# A minibinder against a ProQ/FinO domain protein

The target is a ProQ/FinO domain-containing protein from Chromatium okenii, and the sequence used here may represent just one of its domains. Members of this family are known for binding RNA.

Target sequence: MDDLNDKPEAQPKRTPERELIELYPNCFNLKKPRPLKVGIRQDLLAAGHASKLVNSVMYGYCQRIAYLKAMRIGTARIDLQGQPAGEVTEAAAIIARDELALLRPVKSSKPKPPHRNPHPF

The site is largely helical. It includes the target's stretch from Ser51 to Gln63 and a later segment bearing Glu99, Leu102 and Leu103, with loops and the strand residue Arg77 nearby. The binder has 90 residues.

Starting design: SELIEEAREAIRELEEIEDAYDNGDDDYLRLSEDDDVVGRKKVKYIVLNFPDEVVDRMFERVDPDMSFREMLRIFKEVLREVIREEEAAQ

Folding the sequences together gives this model.
């Protein structure tokens, strides 16, 4: 009965980061993120999550394009339970807008072309 | 010390990414297939492989609202502190 030796190499794996995000569905939403509470990293650590995992999730989540787009002046921030916990300041919104202005959304349906160093030196 | 050499190499790599960012190098500013900016993903790999104590020092100083350029400055600052501390312990 257990003679299947298939390796679903193409299947998405649930990483520890994804598991942490899924544990707080009222806080994290990859499609429609909301600005997070200042100090939410400490709340995650106080909940008992390993610091390496917390650092990885916070670094990646807060730099996603959808997150930066949500960082508008006066938008409510949310805590781990999705409750209001402060708001986006003008300074934070300006930083997010400037970060967005630098990015190049790359949409590709082809294999990556071999690229050259644009500054060959 | 191996930690010193790894910190020096990391600083060099972070400076390379910062220079590419300043020069508008598309290799680092474009999105990857999983919605991460390529340069930011590379930085994550560089810094999160350090011992937890070092990484925690970095992230205690980093505000999630902080610009990428300021984060790089903080990461390099912590790595330079690590080098100095390890040299003093020799």
């Amino acid at each position: 009965m257990d003679d299947l030796n298939d390796k679903p190499e193409a299947q998405p794996k649930r990483t520890p980061e994804r598991e942490l995000i899924e544990l707080y569905p009222n806080c994290f939403n990859l499609k429609k993120p909301r600005p997070l509470k200042v100090g939410i990293r400490q709340d995650l650590l106080a909940a008992g999550h390993a610091s390496k995992l917390v650092n990885s999730v916070m670094y990646g989540y807060c730099q996603r394009i959808a997150y930066l787009k949500a960082m508008r002046i006066g938008t409510a921030r949310i805590d781990l339970q999705g409750q209001p916990a402060g708001e986006v300041t003008e300074a934070a919104a300006i930083i997010a807008r400037d970060e967005l202005a630098l990015l190049r959304p790359v949409k590709s349906s082809k294999p990556k072309p071999p690229h050259r160093n644009p500054h060959p030196f | 010390s191996e930690l010193i050499e790894e910190a020096r190499e990391a600083i060099r790599e972070l400076e390379e990414i910062e220079d590419a960012y300043d020069n508008g190098d598309d290799d680092y500013l474009r999105l990857s297939e999983d919605d991460d900016v390529v340069g930011r993903k590379k930085v994550k790999y560089i810094v999160l492989n350090f011992p937890d104590e070092v990484v925690d020092r970095m992230f205690e100083r980093v505000d999630p609202d902080m610009s990428f350029r300021e984060m790089l400055r903080i990461f390099k600052e912590v790595l330079r502190e690590v080098i100095r501390e390890e040299e003093a312990a020799q």

All structures and binding effects described here are computed by a model, not measured. Each step makes one mutation in the incumbent, the best design so far, and is judged against it.

## The long loop and the surface around target Glu99

Step 1 is Asp27→Glu, in the long loop after the binder's first helix, where the aspartate has no steady contact with the target. The mutation is predicted to be tolerated, and the incumbent stays. Glutamate finds no lasting partner either, so the same charge on a longer side chain probably changes little. The binder's Tyr21 loses its hydrogen bond to target Glu99 at no evident cost.

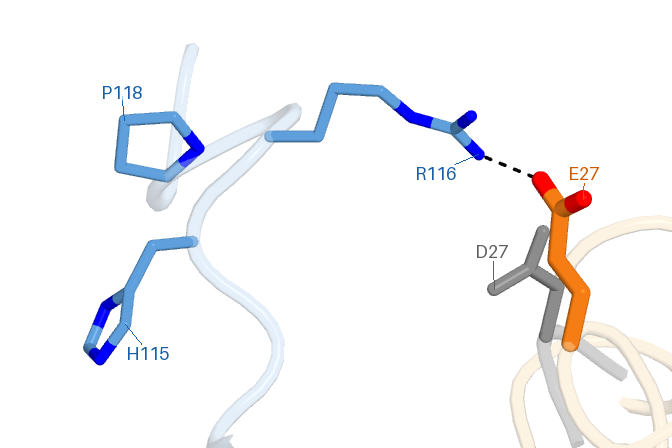
Asp27→Glu with target His115, Arg116 and Pro118; in the close-ups the old side chain is gray, the new one orange and the target's residues blue. Dashes in these pictures mark polar contacts in a single prediction; the text follows the consensus of the predictions, so the two can differ.

Step 2, Phe68→Asp, changes a residue in the binder's fourth helix whose backbone hydrogen-bonds to target Glu99. The modelled interface deteriorates sharply. The backbone bond survives, but the new carboxylate lies against that of Glu99. The pose shifts, and the binder's Tyr21 and Leu31 lose their target contacts. Repulsion between like charges is a likely cause, perhaps compounded by the loss of a large hydrophobic ring.

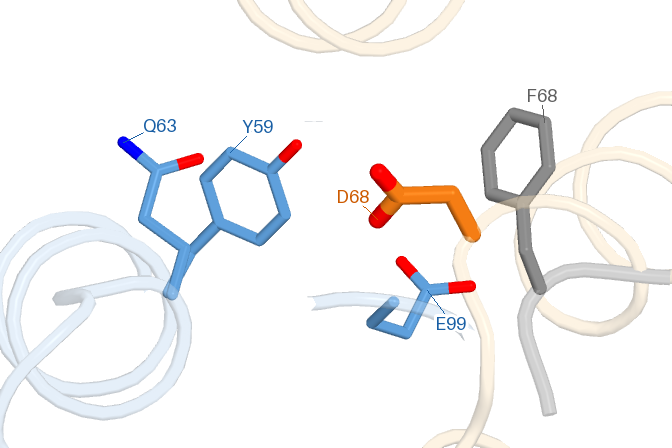
Phe68→Asp with target Tyr59, Gln63 and Glu99.

Step 3 tries Arg40→Thr in the binder's second helix. The arginine forms a salt bridge with target Glu99, lies against Gln63, and hydrogen-bonds to both the side chain and backbone of Gln63. Its own backbone bonds to target Tyr59. By the model, the variant is less likely to bind. Threonine keeps the backbone bond and touches Tyr59 and Gln63, but loses the other polar contacts. A short, branched side chain probably spans this space too poorly to compensate.

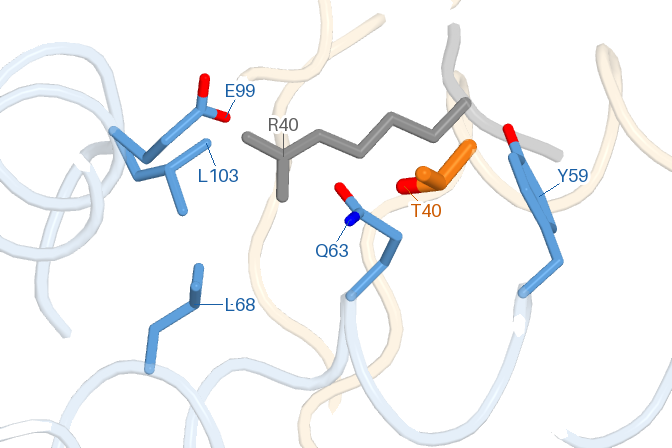
Arg40→Thr with target Tyr59, Gln63, Glu99 and Leu103.

In step 4, Val37→Phe enlarges a binder loop residue that rests on target Leu103. Predicted binding is about the same, and the mutation is not kept. Phenylalanine rests on the same leucine, while the binder's Asp34 picks up a backbone hydrogen bond to target Arg64. There seems to be room for a larger hydrophobic group, but no reward for it.

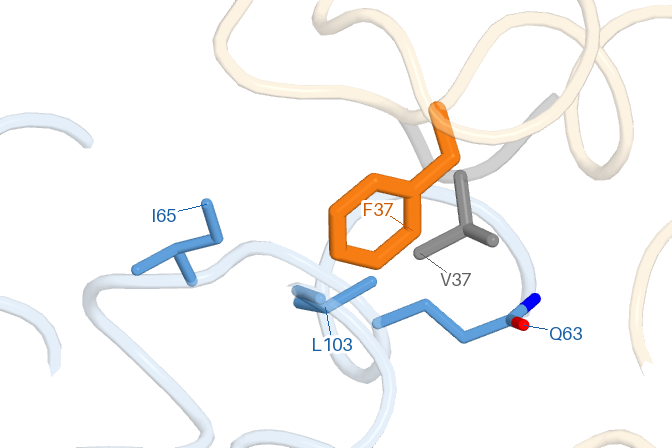
Val37→Phe with target Gln63, Ile65 and Leu103.

## The face around target Tyr59 and its polar rim

Step 5 is Asp56→Asn, in the binder's third helix. The aspartate makes a salt bridge with target Arg41 and hydrogen bonds with Ser51 and Asn55. The model finds the change neutral, so the incumbent stands. Asparagine has nearly the same shape and keeps the hydrogen bonds, while the salt bridge disappears, as does the bond from binder Tyr21 to target Glu99. The charge appears dispensable here.

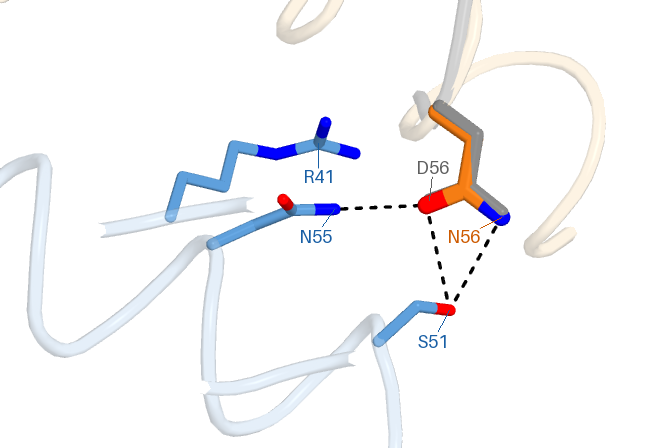
Asp56→Asn with target Arg41, Ser51 and Asn55.

Step 6 makes Phe75→Asp in the binder's fourth helix, where the ring packs against target Tyr59. This is predicted to be severely damaging. Aspartate hardly reaches the tyrosine, and the backbone of binder Arg40 also loses its hydrogen bond to it. A small charged group is costly to shield from water and probably cannot replace the broad nonpolar surface of the ring.

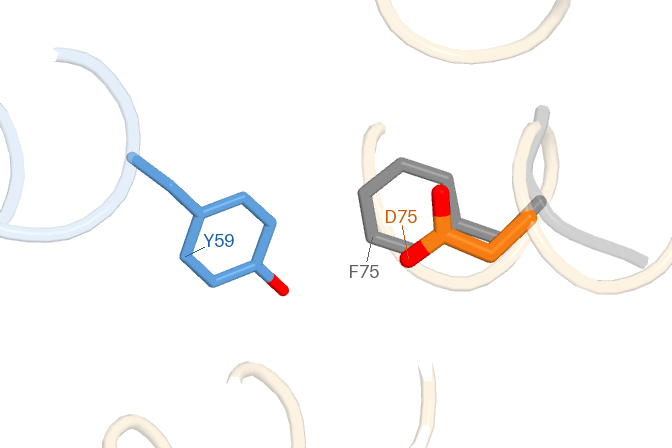
Phe75→Asp with target Tyr59.

Step 7, Asp26→Thr, alters a binder loop residue that forms a salt bridge with target Arg104. The variant is expected to bind about as well as the incumbent and is not adopted. Threonine makes no lasting contact with the target. An ion pair at the edge of an interface competes with water, which may be why this one is so easily spared.

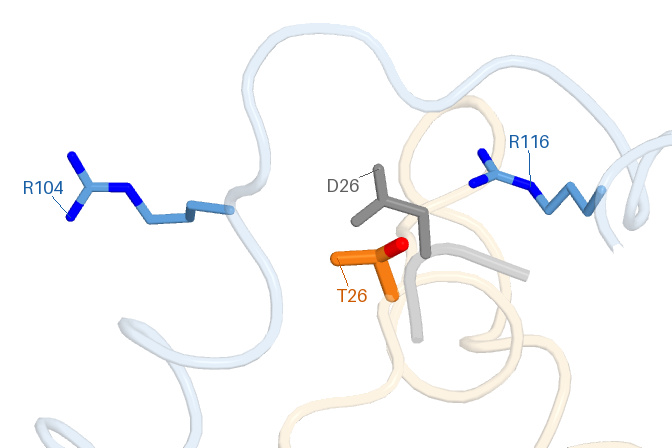
Asp26→Thr with target Arg104 and Arg116.

Step 8 is Arg40→Asp, reversing the charge of the binder residue that contacts target Tyr59, Gln63 and Glu99. Binding is predicted to be far weaker. Aspartate only grazes Tyr59 and keeps none of the arginine's bonds. The pose shifts: binder Val37 moves from target Leu103 to Gln63, and binder Asp36 settles against target Ile65. Aspartate is short, like threonine, and its negative charge is probably an added burden near Glu99.

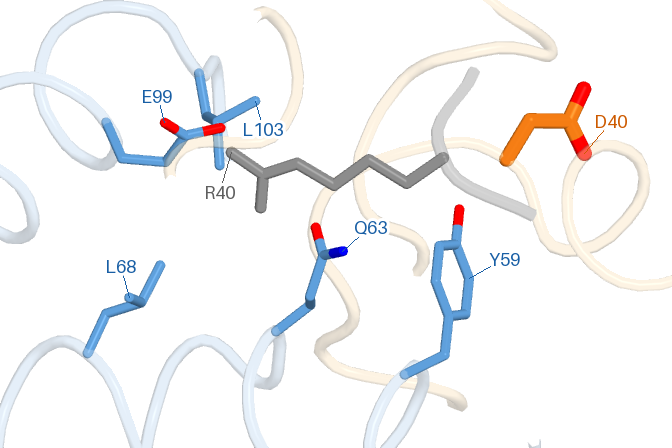
Arg40→Asp with target Tyr59, Gln63, Glu99 and Leu103.

In step 9, Met71→Leu replaces a residue of the binder's fourth helix that lies against target Tyr59 and Gln63. The modelled interface holds roughly level, leaving the incumbent in place. The shorter leucine makes only glancing contact with both. The binder's Pro64 also comes away from target Cys62, and its Tyr21 from Glu99. Close packing at position 71 seems nonessential, at least when the replacement is hydrophobic.

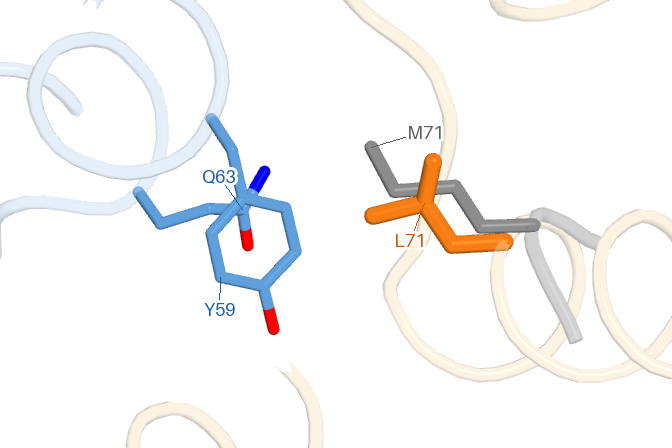
Met71→Leu with target Tyr59 and Gln63.

Step 10 tests Phe59→Leu in the binder's third helix, where the ring sits against target Asn55 and Tyr59. The model rates this variant much less likely to bind. It yields no reliable pose, so the leucine's contacts cannot be described. Since leucine is also hydrophobic, the size or flat shape of the ring is plausibly what matters, whether for meeting the target or for supporting the binder's fold.

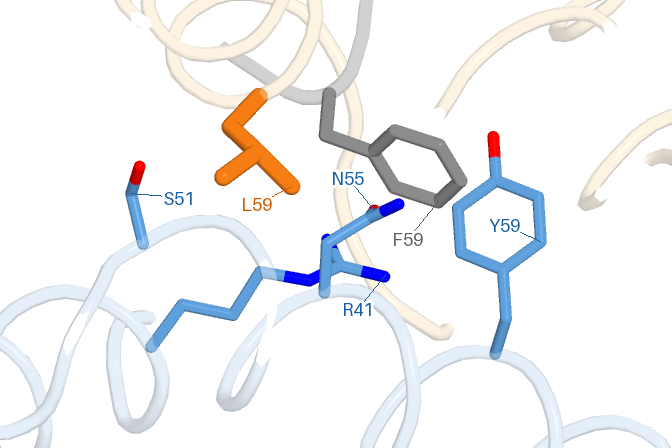
Phe59→Leu with target Arg41, Ser51, Asn55 and Tyr59.

Step 11, Arg40→Lys, again changes the binder residue that links target Tyr59, Gln63 and Glu99. The swap is predicted to be tolerated without gain, so arginine stays. Lysine preserves the backbone bond to Tyr59, the side-chain contacts with Gln63 and the salt bridge, though not the bond to the Gln63 backbone. Its similar reach and charge probably let it do much the same job.

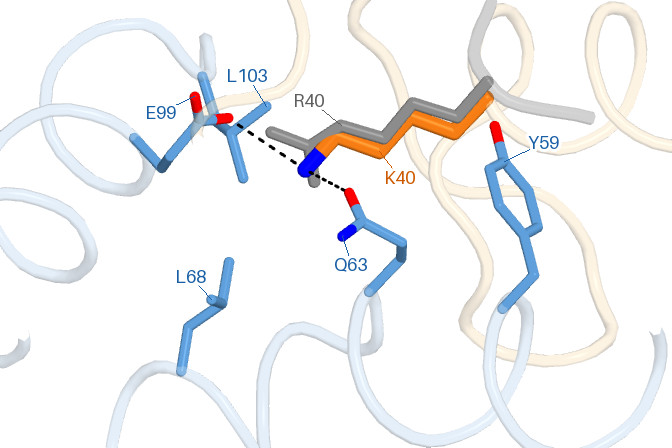
Arg40→Lys with target Tyr59, Gln63, Glu99 and Leu103.

## The flanking loops and the binder's second helix

Step 12 is Pro64→Gln, in the loop between the binder's third and fourth helices. The proline rests on target Cys62. The mutation is predicted to be advantageous, and this design becomes the incumbent. Glutamine keeps the Cys62 contact and hydrogen-bonds to the backbone of target Leu36 and Lys37. Its amide can satisfy main-chain groups in that loop, which proline's ring cannot, and this is the likely source of the gain. It comes even though binder Arg40 loses a hydrogen bond to target Gln63 and binder Lys44 no longer packs against target Ser56.

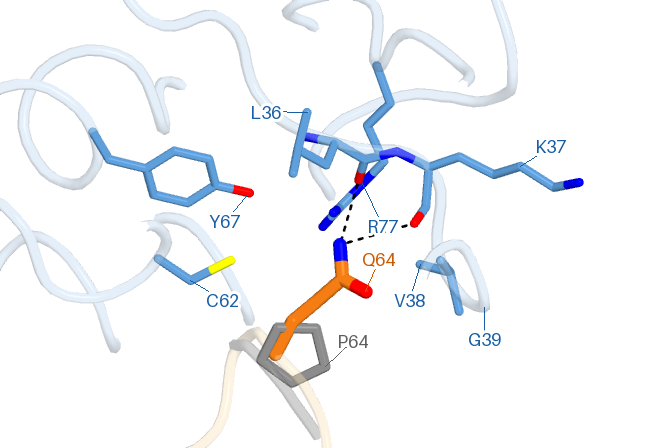
Pro64→Gln with target Leu36, Lys37, Gly39 and Cys62.

Step 13 makes Leu29→Asp in the binder's long loop. The leucine lies against target Arg104, and their backbones share a hydrogen bond. The result is expected to be a weaker binder than the Gln64 incumbent. Aspartate merely brushes Leu102 and Arg104 on the target and forms no salt bridge. Leucine's nonpolar contact may be what holds the backbones together in this design, and an opposite charge nearby does not replace it.

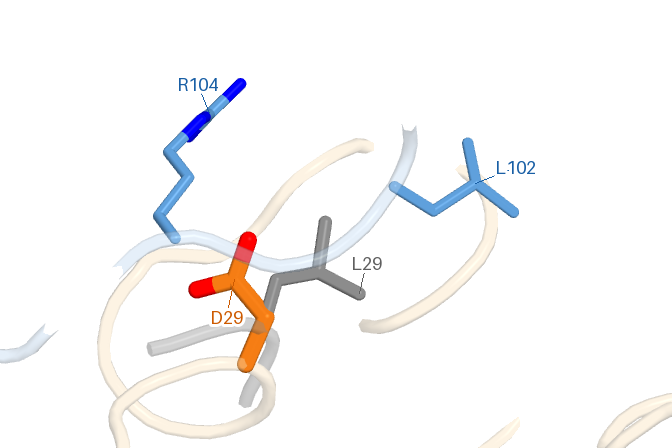
Leu29→Asp with target Leu102 and Arg104.

Step 14 tries Arg40→His. In the incumbent, the binder's arginine has its backbone bond to target Tyr59, packing against Gln63 and salt bridge with Glu99. The modelled interface improves, and His40 is carried forward with Gln64. Histidine gives up the salt bridge, keeps the other contacts and adds packing against target Leu103. The long loop also changes partners: binder Asp26 and Leu29 leave target Arg104, while binder Asp34 forms a salt bridge with target Arg18. The ring may fill the space between Gln63 and Leu103 well enough to make a positive charge unnecessary, although the loop's new contacts could also contribute.

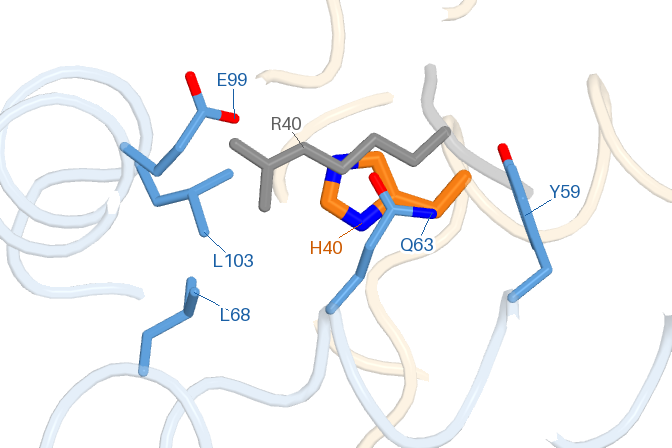
Arg40→His with target Tyr59, Gln63, Glu99 and Leu103.

In step 15, Val43→Leu lengthens a side chain in the binder's second helix that touches target Tyr59. The design is predicted to bind much more weakly than the His40/Gln64 incumbent. Leucine still touches the tyrosine, but the pose shifts. Binder Leu31 leaves target Ile65, and binder Asp34 loses both Arg18 and Arg64 on the target. The space beside Tyr59 is probably tight enough that an extra carbon displaces the binder.

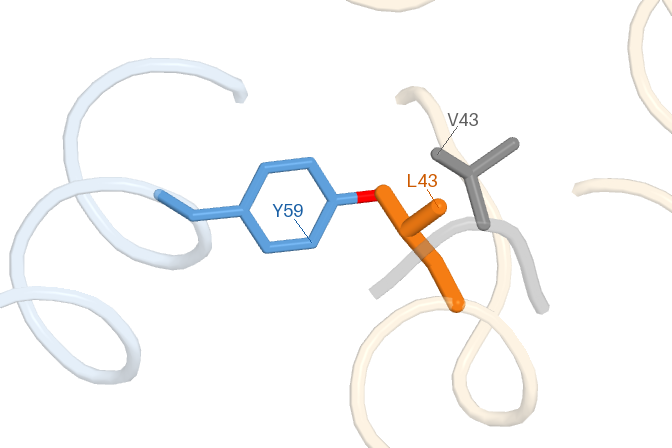
Val43→Leu with target Tyr59.

## Around target Ile65, Tyr59 and Cys62

Step 16, Arg30→Glu, reverses the charge of a binder loop residue with no steady target contact. The model predicts a heavy loss of binding. Glutamate has no steady contact either. Binder Asp34 loses its salt bridge with target Arg18, and binder Tyr21 regains its bond to target Glu99. These contacts do not explain so large an effect, though another negative charge might unsettle an already acidic loop.

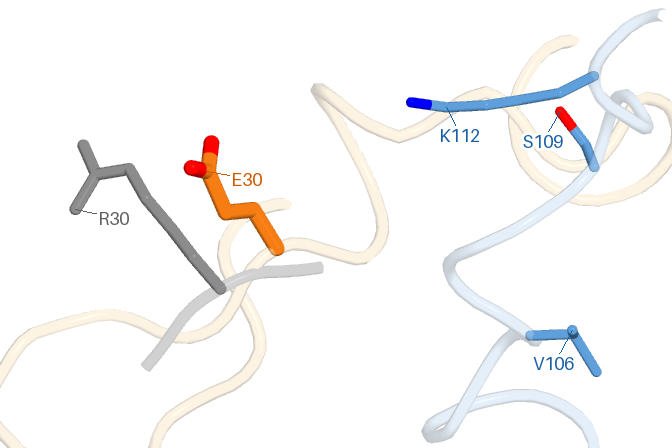
Arg30→Glu with target Val106, Ser109 and Lys112.

Step 17 is Phe75→Met, at the binder ring that packs against target Tyr59. By the model, binding becomes less likely. Methionine maintains contact with the tyrosine, while the salt bridge from binder Asp34 to target Arg18 is lost. Together with the larger penalty for aspartate in step 6, this suggests that nonpolar character helps here and that a rigid aromatic ring fits better than a flexible chain.

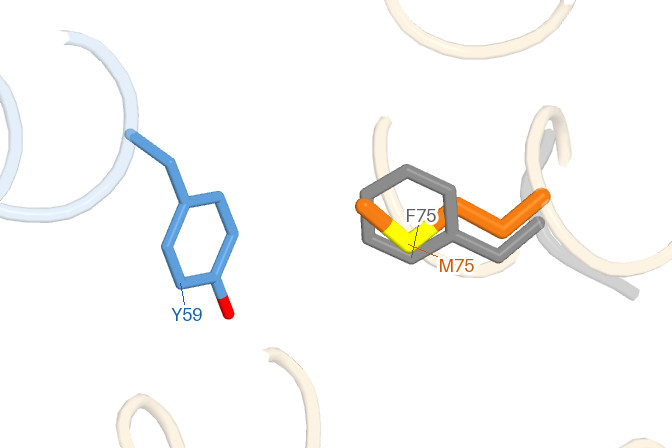
Phe75→Met with target Tyr59.

Step 18, Gln64→Pro, restores the binder's original residue. The glutamine at this point hydrogen-bonds to the backbone of target Leu36, Lys37 and Gly39. The reversion is predicted to be damaging. Proline settles on target Cys62 without those bonds, and binder Asp34 again loses target Arg18. Glutamine is thus favored with either arginine or histidine at binder position 40, supporting the idea that its backbone contacts matter.

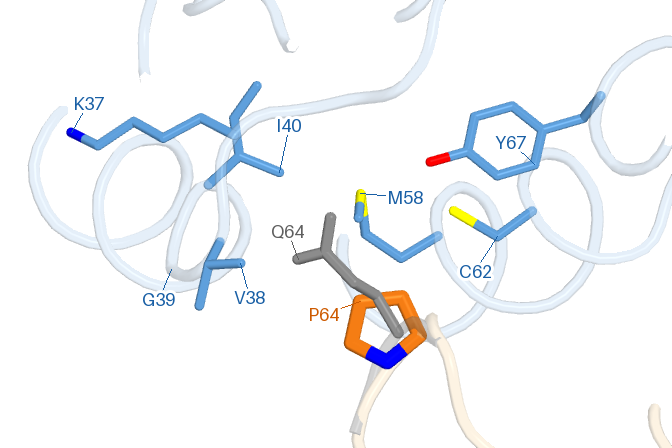
Gln64→Pro with target Lys37, Gly39 and Cys62.

Step 19 makes Leu31→Ser, at a binder loop residue that packs against target Ile65. The modelled interface deteriorates. Serine scarcely touches the isoleucine, and binder Asp35 moves against it instead. A small polar residue probably cannot replace the hydrophobic contact. The salt bridge from binder Asp34 to target Arg18 vanishes too, but it does so after such varied mutations that it may simply be fragile.

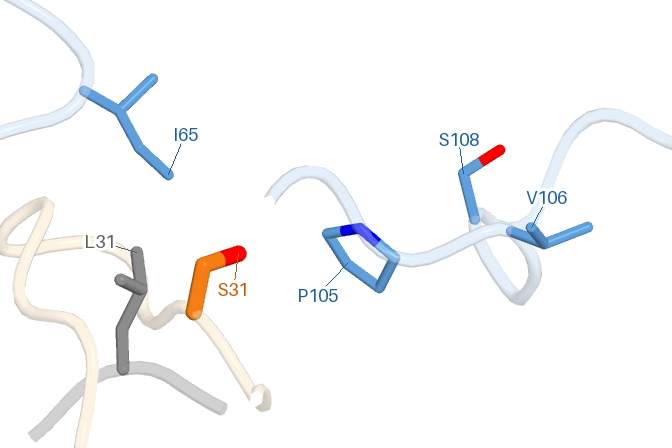
Leu31→Ser with target Ile65, Pro105, Val106 and Ser108.

## What the target favors

The best design is the incumbent from step 14, carrying Arg40→His/Pro64→Gln. It is expected to be a much stronger binder than the starting design, and the model is confident in its interface.

Final design: SELIEEAREAIRELEEIEDAYDNGDDDYLRLSEDDDVVGHKKVKYIVLNFPDEVVDRMFERVDQDMSFREMLRIFKEVLREVIREEEAAQ

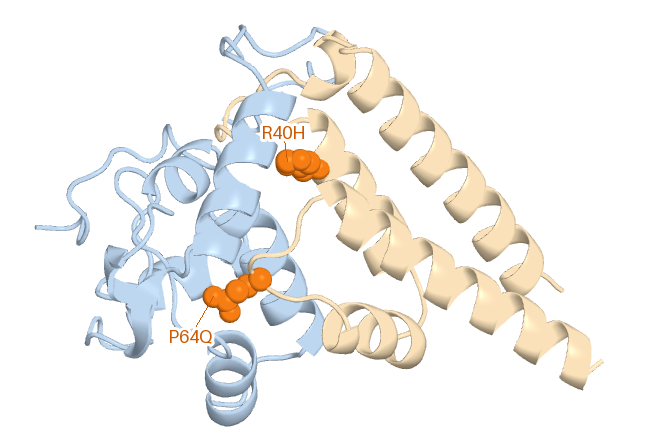
The whole final complex, with the target pale blue, the binder pale orange and the side chains that differ from the start shown as orange spheres.

The predictions favor a closely fitted nonpolar surface around target Tyr59, with aromatic rings at binder positions 59 and 75 and a compact valine at 43. Position 71 is more forgiving and accepts leucine. At binder position 40, they favor a side chain that spans the space by target Gln63: arginine and lysine perform alike, and histidine, which also meets Leu103, does better than arginine.

On the flanks, the model prefers glutamine at binder position 64 to hydrogen-bond with the target's backbone from Leu36 to Gly39, and leucine at 31 to cover target Ile65. Binder position 37 accepts either valine or phenylalanine against target Leu103. The starting salt bridges from binder Asp26 and Asp56 appear optional.

The predictions argue against acidic residues near target Glu99, at binder positions 40 and 68, and against short side chains at 40. They also disfavor leucine at 43 and replacing the rings at 59 or 75 with smaller or more flexible groups. Extra negative charge at binder positions 29 and 30 fares poorly in the model as well, even where the residue has no steady contact with the target.